# Designing a minibinder against a strand edge of KdsC

The binder covered a patch of KdsC, the 3-deoxy-D-manno-octulosonate 8-phosphate phosphatase from Desulfovibrionaceae, where the edge of a β-strand lay between helices carrying both charged and hydrophobic side chains.

Target sequence: MHAEQVAKDIKVIVLDCDGVLTDGGLYYDSEGNVSKRFNVQDGLGIKVVQKAGIPVAVITGLDSEAVKSRIASLGIDDYFAGFLDKMECLEIIRSKYGVSFEHMAYVGDDWVDLGPMRAVGLPVAVANAQPETKDIALLVTQARGGEGAVREVIRFILKAQGKLEQAMSRWNV

The starting minibinder, 75 residues long: ERMTLAELYDDAREEARKLVKKYVGSDDMSDADVTISIEPDSESGDYSYTVEVEYDGKDGSRRRFTVEKKVRRRR

The binder's first strand ran alongside target residues D77 to A81. On one side, its first helix lay over the target's F80, I92 and K96, and on the other, its second strand reached the target's K68.

All structures and substitution effects here were computed predictions, not measurements. A script chose the substitutions, applying them each time to the best binder so far, called the reference.

## The paired strands

The first design combined I36->A and E39->D, and was predicted to bind far worse. In the reference, I36 made backbone hydrogen bonds with target D77 and Y79, while E39 formed a salt bridge with target K68. Both side chains became shorter, and alanine also suits strands less well. With no reliable placement for the variant, neither substitution could be singled out.

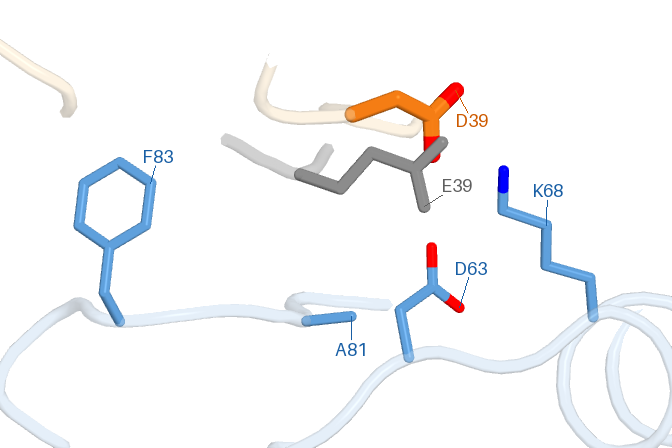
E39->D near target D63, K68, A81 and F83, with the old side chain gray, the new one orange and target residues blue. Dashes in these pictures mark polar contacts in a single prediction; a bond that most other predictions lack is treated as absent in the text.

L5->I with I36->P also ranked far worse and gave no trustworthy complex. The helix residue L5 had rested against target F80, F83, E88 and I92. Proline lacks the backbone NH used in strand pairing, making it a plausible culprit, although a β-branched isoleucine in the helix may have contributed.

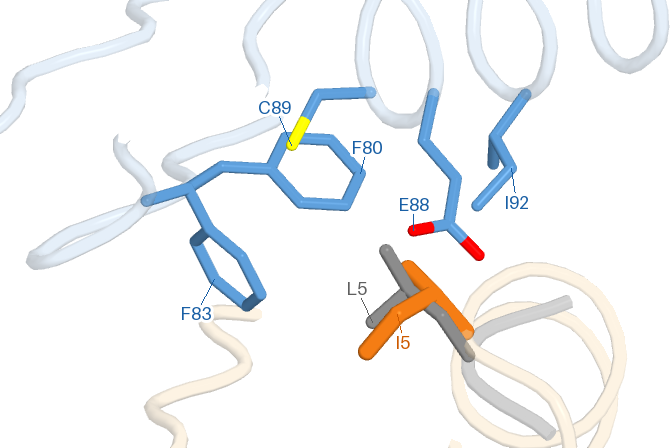
L5->I, laid onto the earlier design's pose, beside target F80, F83, E88, C89 and I92.

With I36->V alone, the modelled interaction got stronger. Valine, which favors strands, kept the backbone bonds to target D77 and Y79, and the binder's R13 gained a salt bridge with target D78. The smaller side chain may have let the helix settle differently. This design became the reference.

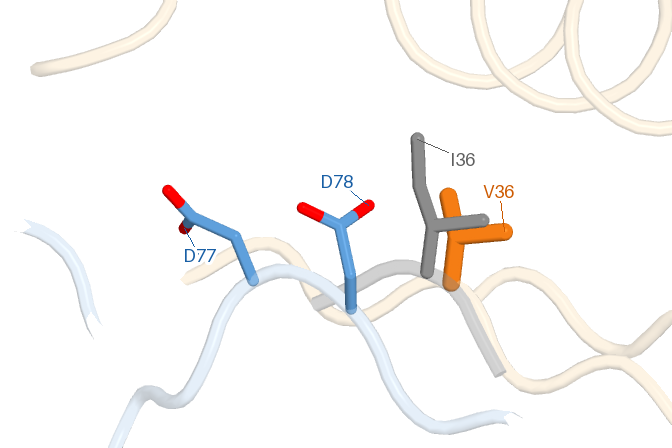
I36->V next to target D77 and D78.

Pairing V36->Y with E39->K was predicted to diminish binding. Tyrosine preserved the strand pairing and touched target D77, and K39 turned an unfavorable approach to target D63 into a salt bridge. However, the bridge from binder R13 to target D78 disappeared, which may have outweighed those gains.

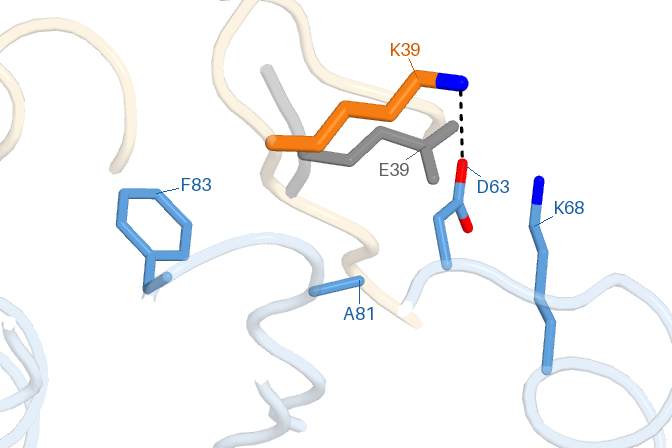
E39->K among target D63, K68, A81 and F83.

The modelled interface improved greatly with D33->E and P40->K, one at each end of the binder's first strand. D33 had no lasting target contact, whereas the longer glutamate formed a salt bridge with target K47. K40 lay against target G82 and F83 as proline had, but added a backbone hydrogen bond with A81, probably through its newly available NH. Either or both could explain the gain, and both were carried forward.

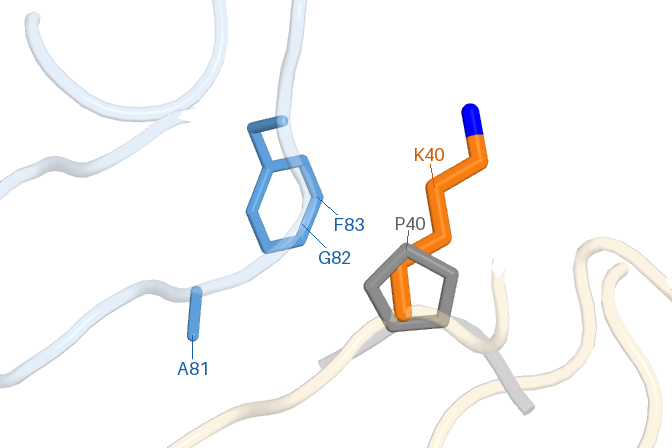
P40->K alongside target A81, G82 and F83.

## The helix face and its neighbors

R13->K together with Y47->A ranked far worse. R13 had bridged to target D78 and hydrogen-bonded to the backbone of D77. Lysine kept the charge but neither contact, perhaps because it lacks arginine's reach and broad hydrogen-bonding head. On the second strand, alanine gave up the packing of Y47 against target F83. A new bridge from binder R73 to target E88 did not make up for the combined losses.

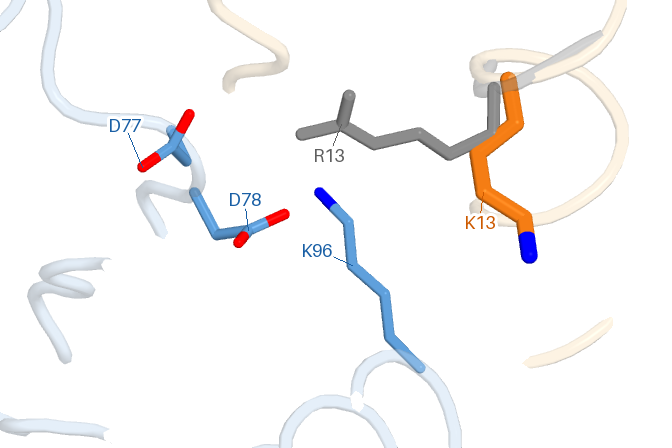
R13->K near target D77, D78 and K96.

Y9->V on its own was predicted to bind far worse. This helix tyrosine had hydrogen-bonded to target D78 while lying against D78, F80, I92 and K96. Valine reached only F80 and I92. The binder's R13 also lost its bonds to target D77 and D78, and its E33 lost the bridge to target K47, suggesting that the tyrosine helped seat the binder as a whole.

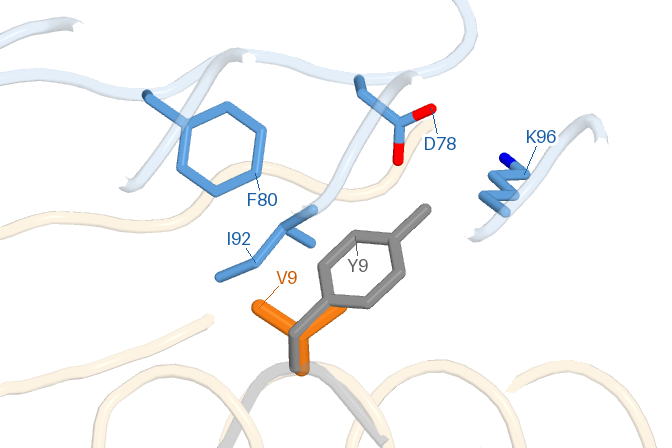
Y9->V among target D78, F80, I92 and K96.

Back on the first strand, S37->A left the modelled interaction about as strong as before. Alanine touched target K68 and Y79 just as serine had, so the hydroxyl seemed dispensable. The reference kept S37.

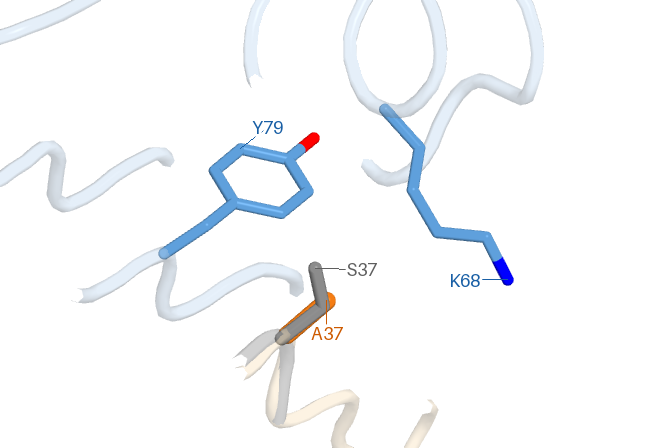
S37->A beside target K68 and Y79.

Two helix substitutions, A6->Q and L8->A, were together predicted to boost binding. Position 6 only grazed target I92 before and after, position 8 stayed clear of the target, and binder I38 actually lost contact with target F83. The contacts did not explain the gain, but the pair entered the reference.

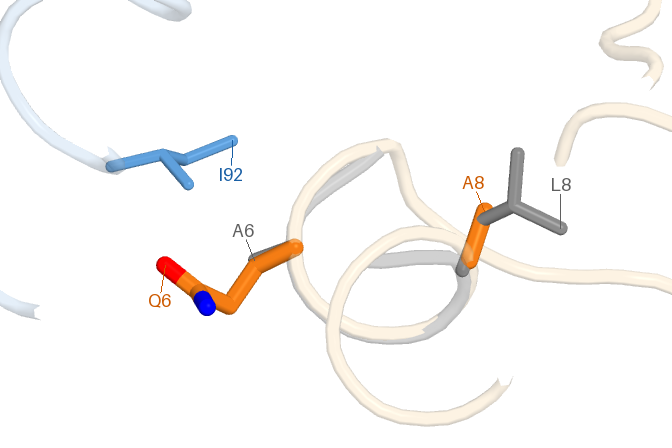
A6->Q and L8->A, with target I92.

## The charged patch beside the strand

E39->K, this time alone, ranked level with the reference. Glutamate had bridged to target K68 while sitting near the like charges of D63 and E65; lysine bridged to D63 instead. This mixed patch apparently offered a partner for either charge. The result also cast suspicion on V36->Y in the earlier pairing, although the reference had changed since then.

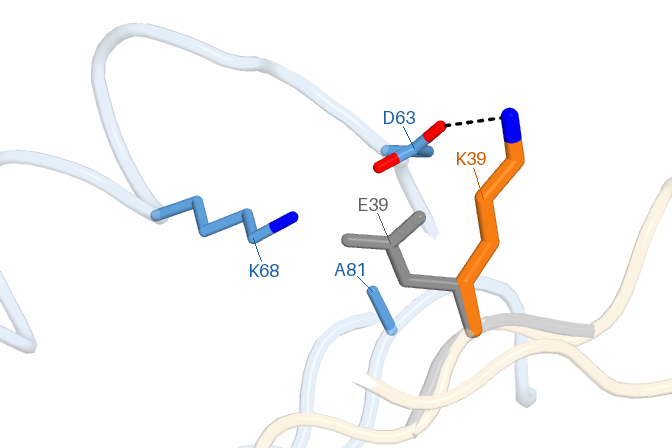
E39->K near target D63, K68 and A81.

Combining E39->K with K58->D made no real difference to predicted binding either. K39 again traded target K68 for D63, and the binder's loop position 58 stayed off the target with either charge. Neither substitution was kept.

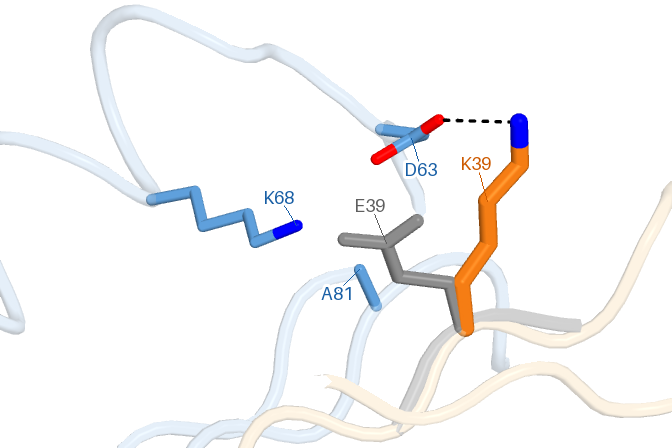
E39->K in the design with K58->D, shown with target D63, K68 and A81.

## Across the helix and sheet

With Y9->W and V36->A, the modelled interface deteriorated sharply. Tryptophan still covered target D78, F80 and I92, but lost tyrosine's hydrogen bond to D78 and its contact with K96. A36 retained the backbone pairing, while neighboring T35 lost its hydrogen bond to target I76. Aromatic bulk may not have been enough at position 9, though the alanine could equally have unsettled the strand.

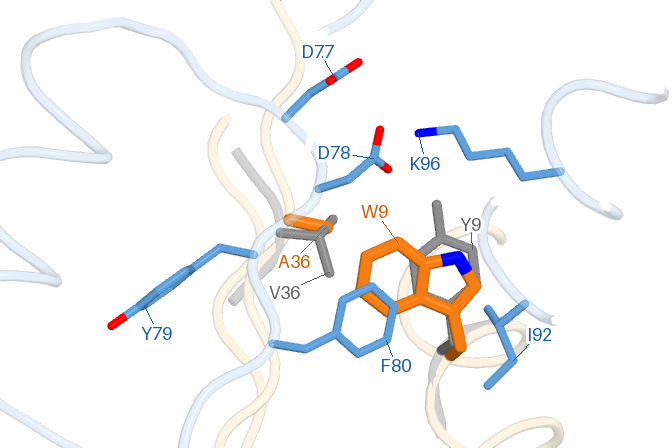
Y9->W and V36->A with target D77, D78, Y79, F80, I92 and K96.

Y55->H and R74->K produced a design that ranked about the same. Neither position, one on the second strand and one in a loop, engaged the target before or after, and the reference stood.

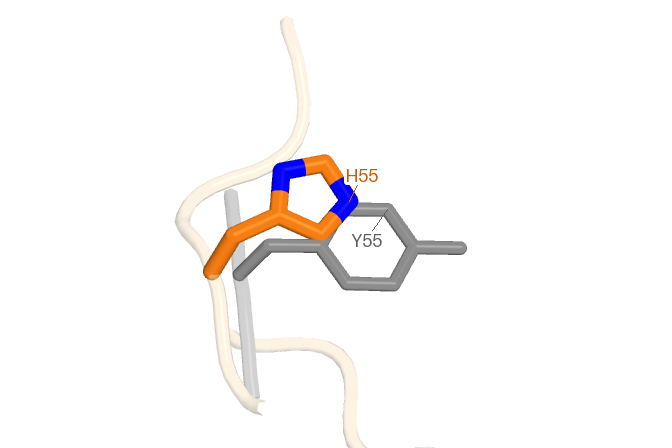
Y55->H, with no target residue close enough to be drawn.

The modelled interaction got much weaker with R13->E and S37->R. Glutamate gained a salt bridge with target K96, but gave up arginine's bonds to D77 and D78 and placed a negative charge near D78. R37 still touched target Y79, while binder T50 lost its hydrogen bond to target K68. Both designs that replaced R13 thus fared badly, which suggested that the arginine mattered, though each carried another substitution.

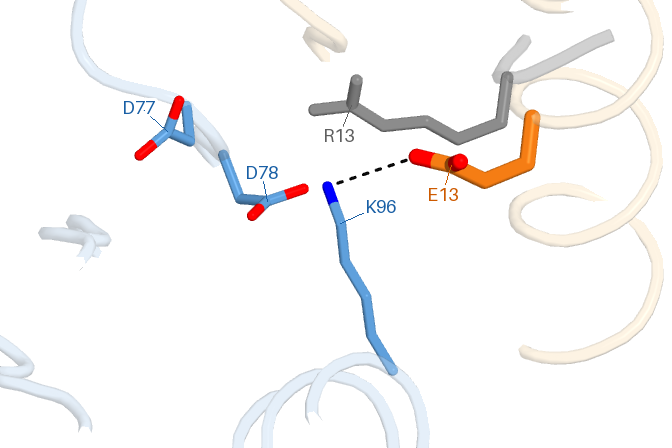
R13->E near target D77, D78 and K96.

I38->V with K40->Y left predicted binding essentially unchanged and was not adopted. V38 kept the backbone bonds to target Y79 and A81 and the packing against F80. Y40 lost contact with target G82, but still touched F83 and bonded to A81. Position 40 therefore seemed to need a free backbone NH more than a positive charge.

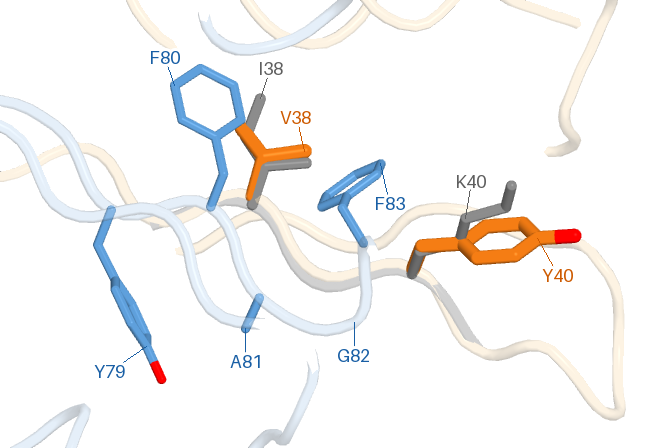
I38->V and K40->Y along target Y79, F80, A81, G82 and F83.

## The second strand and the interface margins

T50->E and E52->L together ranked on a par with the reference. E50 replaced threonine's hydrogen bond to target K68 with a salt bridge, and L52 packed against target A72, which glutamate had only brushed. Binder T35 meanwhile lost its contact with A72, so the design may simply have exchanged comparable interactions.

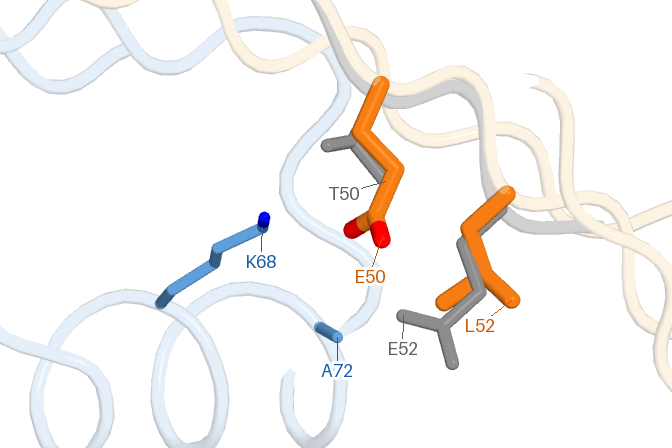
T50->E and E52->L facing target K68 and A72.

The design with L5->F and E33->R was predicted to bind far worse, and could not be placed reliably on the target. L5 had fitted against target F83, E88 and I92, where a phenyl ring might be crowded. E33 had bridged to target K47, which would tend to repel arginine. Either could have been responsible.

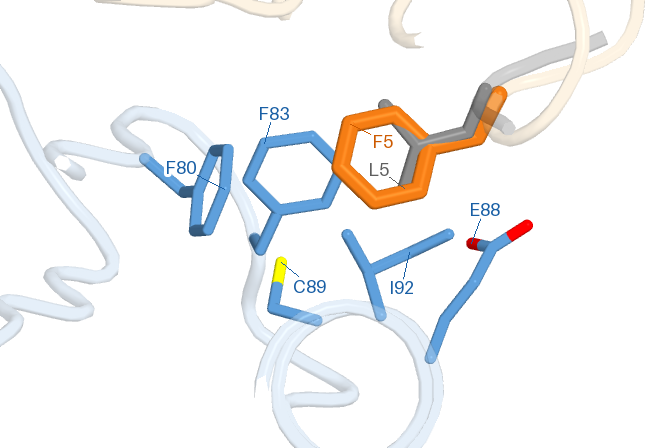
L5->F beside target F80, F83, E88, C89 and I92.

After E52->F, the modelled interface neither improved nor deteriorated. The ring packed on target K68 and A72, where glutamate had made little contact. As with leucine, extra hydrophobic contact here brought no apparent reward, and E52 stayed.

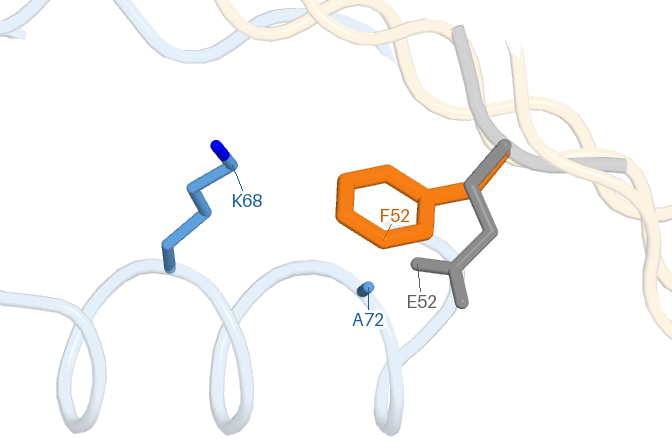
E52->F against target K68 and A72.

## The complete interface

The best design overall was the reference established by A6->Q and L8->A, which also carried I36->V, D33->E and P40->K. It ranked far better than the start, and its interface was predicted with confidence.

Final sequence: ERMTLQEAYDDAREEARKLVKKYVGSDDMSDAEVTVSIEKDSESGDYSYTVEVEYDGKDGSRRRFTVEKKVRRRR

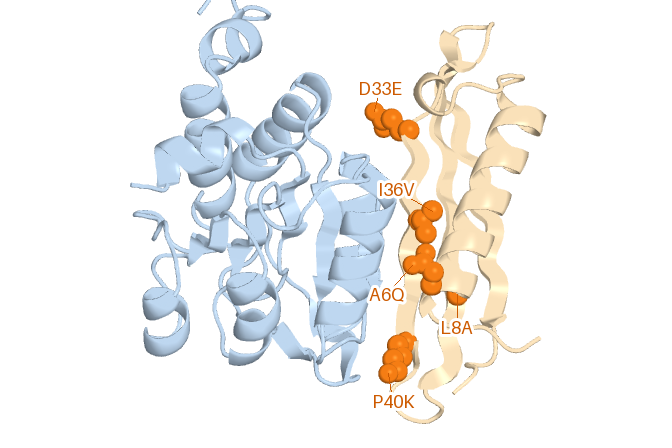
The final complex, with the target pale blue, the binder pale orange and side chains that differ from the start as orange spheres.

## What this target wants from a binder

The predictions favored a binder strand paired with target D77, Y79 and A81 through the backbones of positions 36, 38 and 40, with T35 bonding to target I76. Valine did best at 36, isoleucine or valine served at 38, and lysine or tyrosine served at 40. Glutamate at 33 supplied a partner for target K47.

On the binder's helix, they favored tyrosine at 9, which combined a hydrogen bond to target D78 with packing on F80 and I92, and arginine at 13 to engage target D77 and D78. Binder L5 and Y47 covered target F83 and looked worth keeping, though neither was changed alone. Positions 39, 50 and 52, near target K68, tolerated quite different side chains without predicted gain.

The clearest thing to avoid was shrinking Y9 to valine. On the less certain evidence of paired substitutions, the predictions also disfavored proline within the pairing strand, alanine or tyrosine at 36, replacing R13, and a positive charge facing target K47.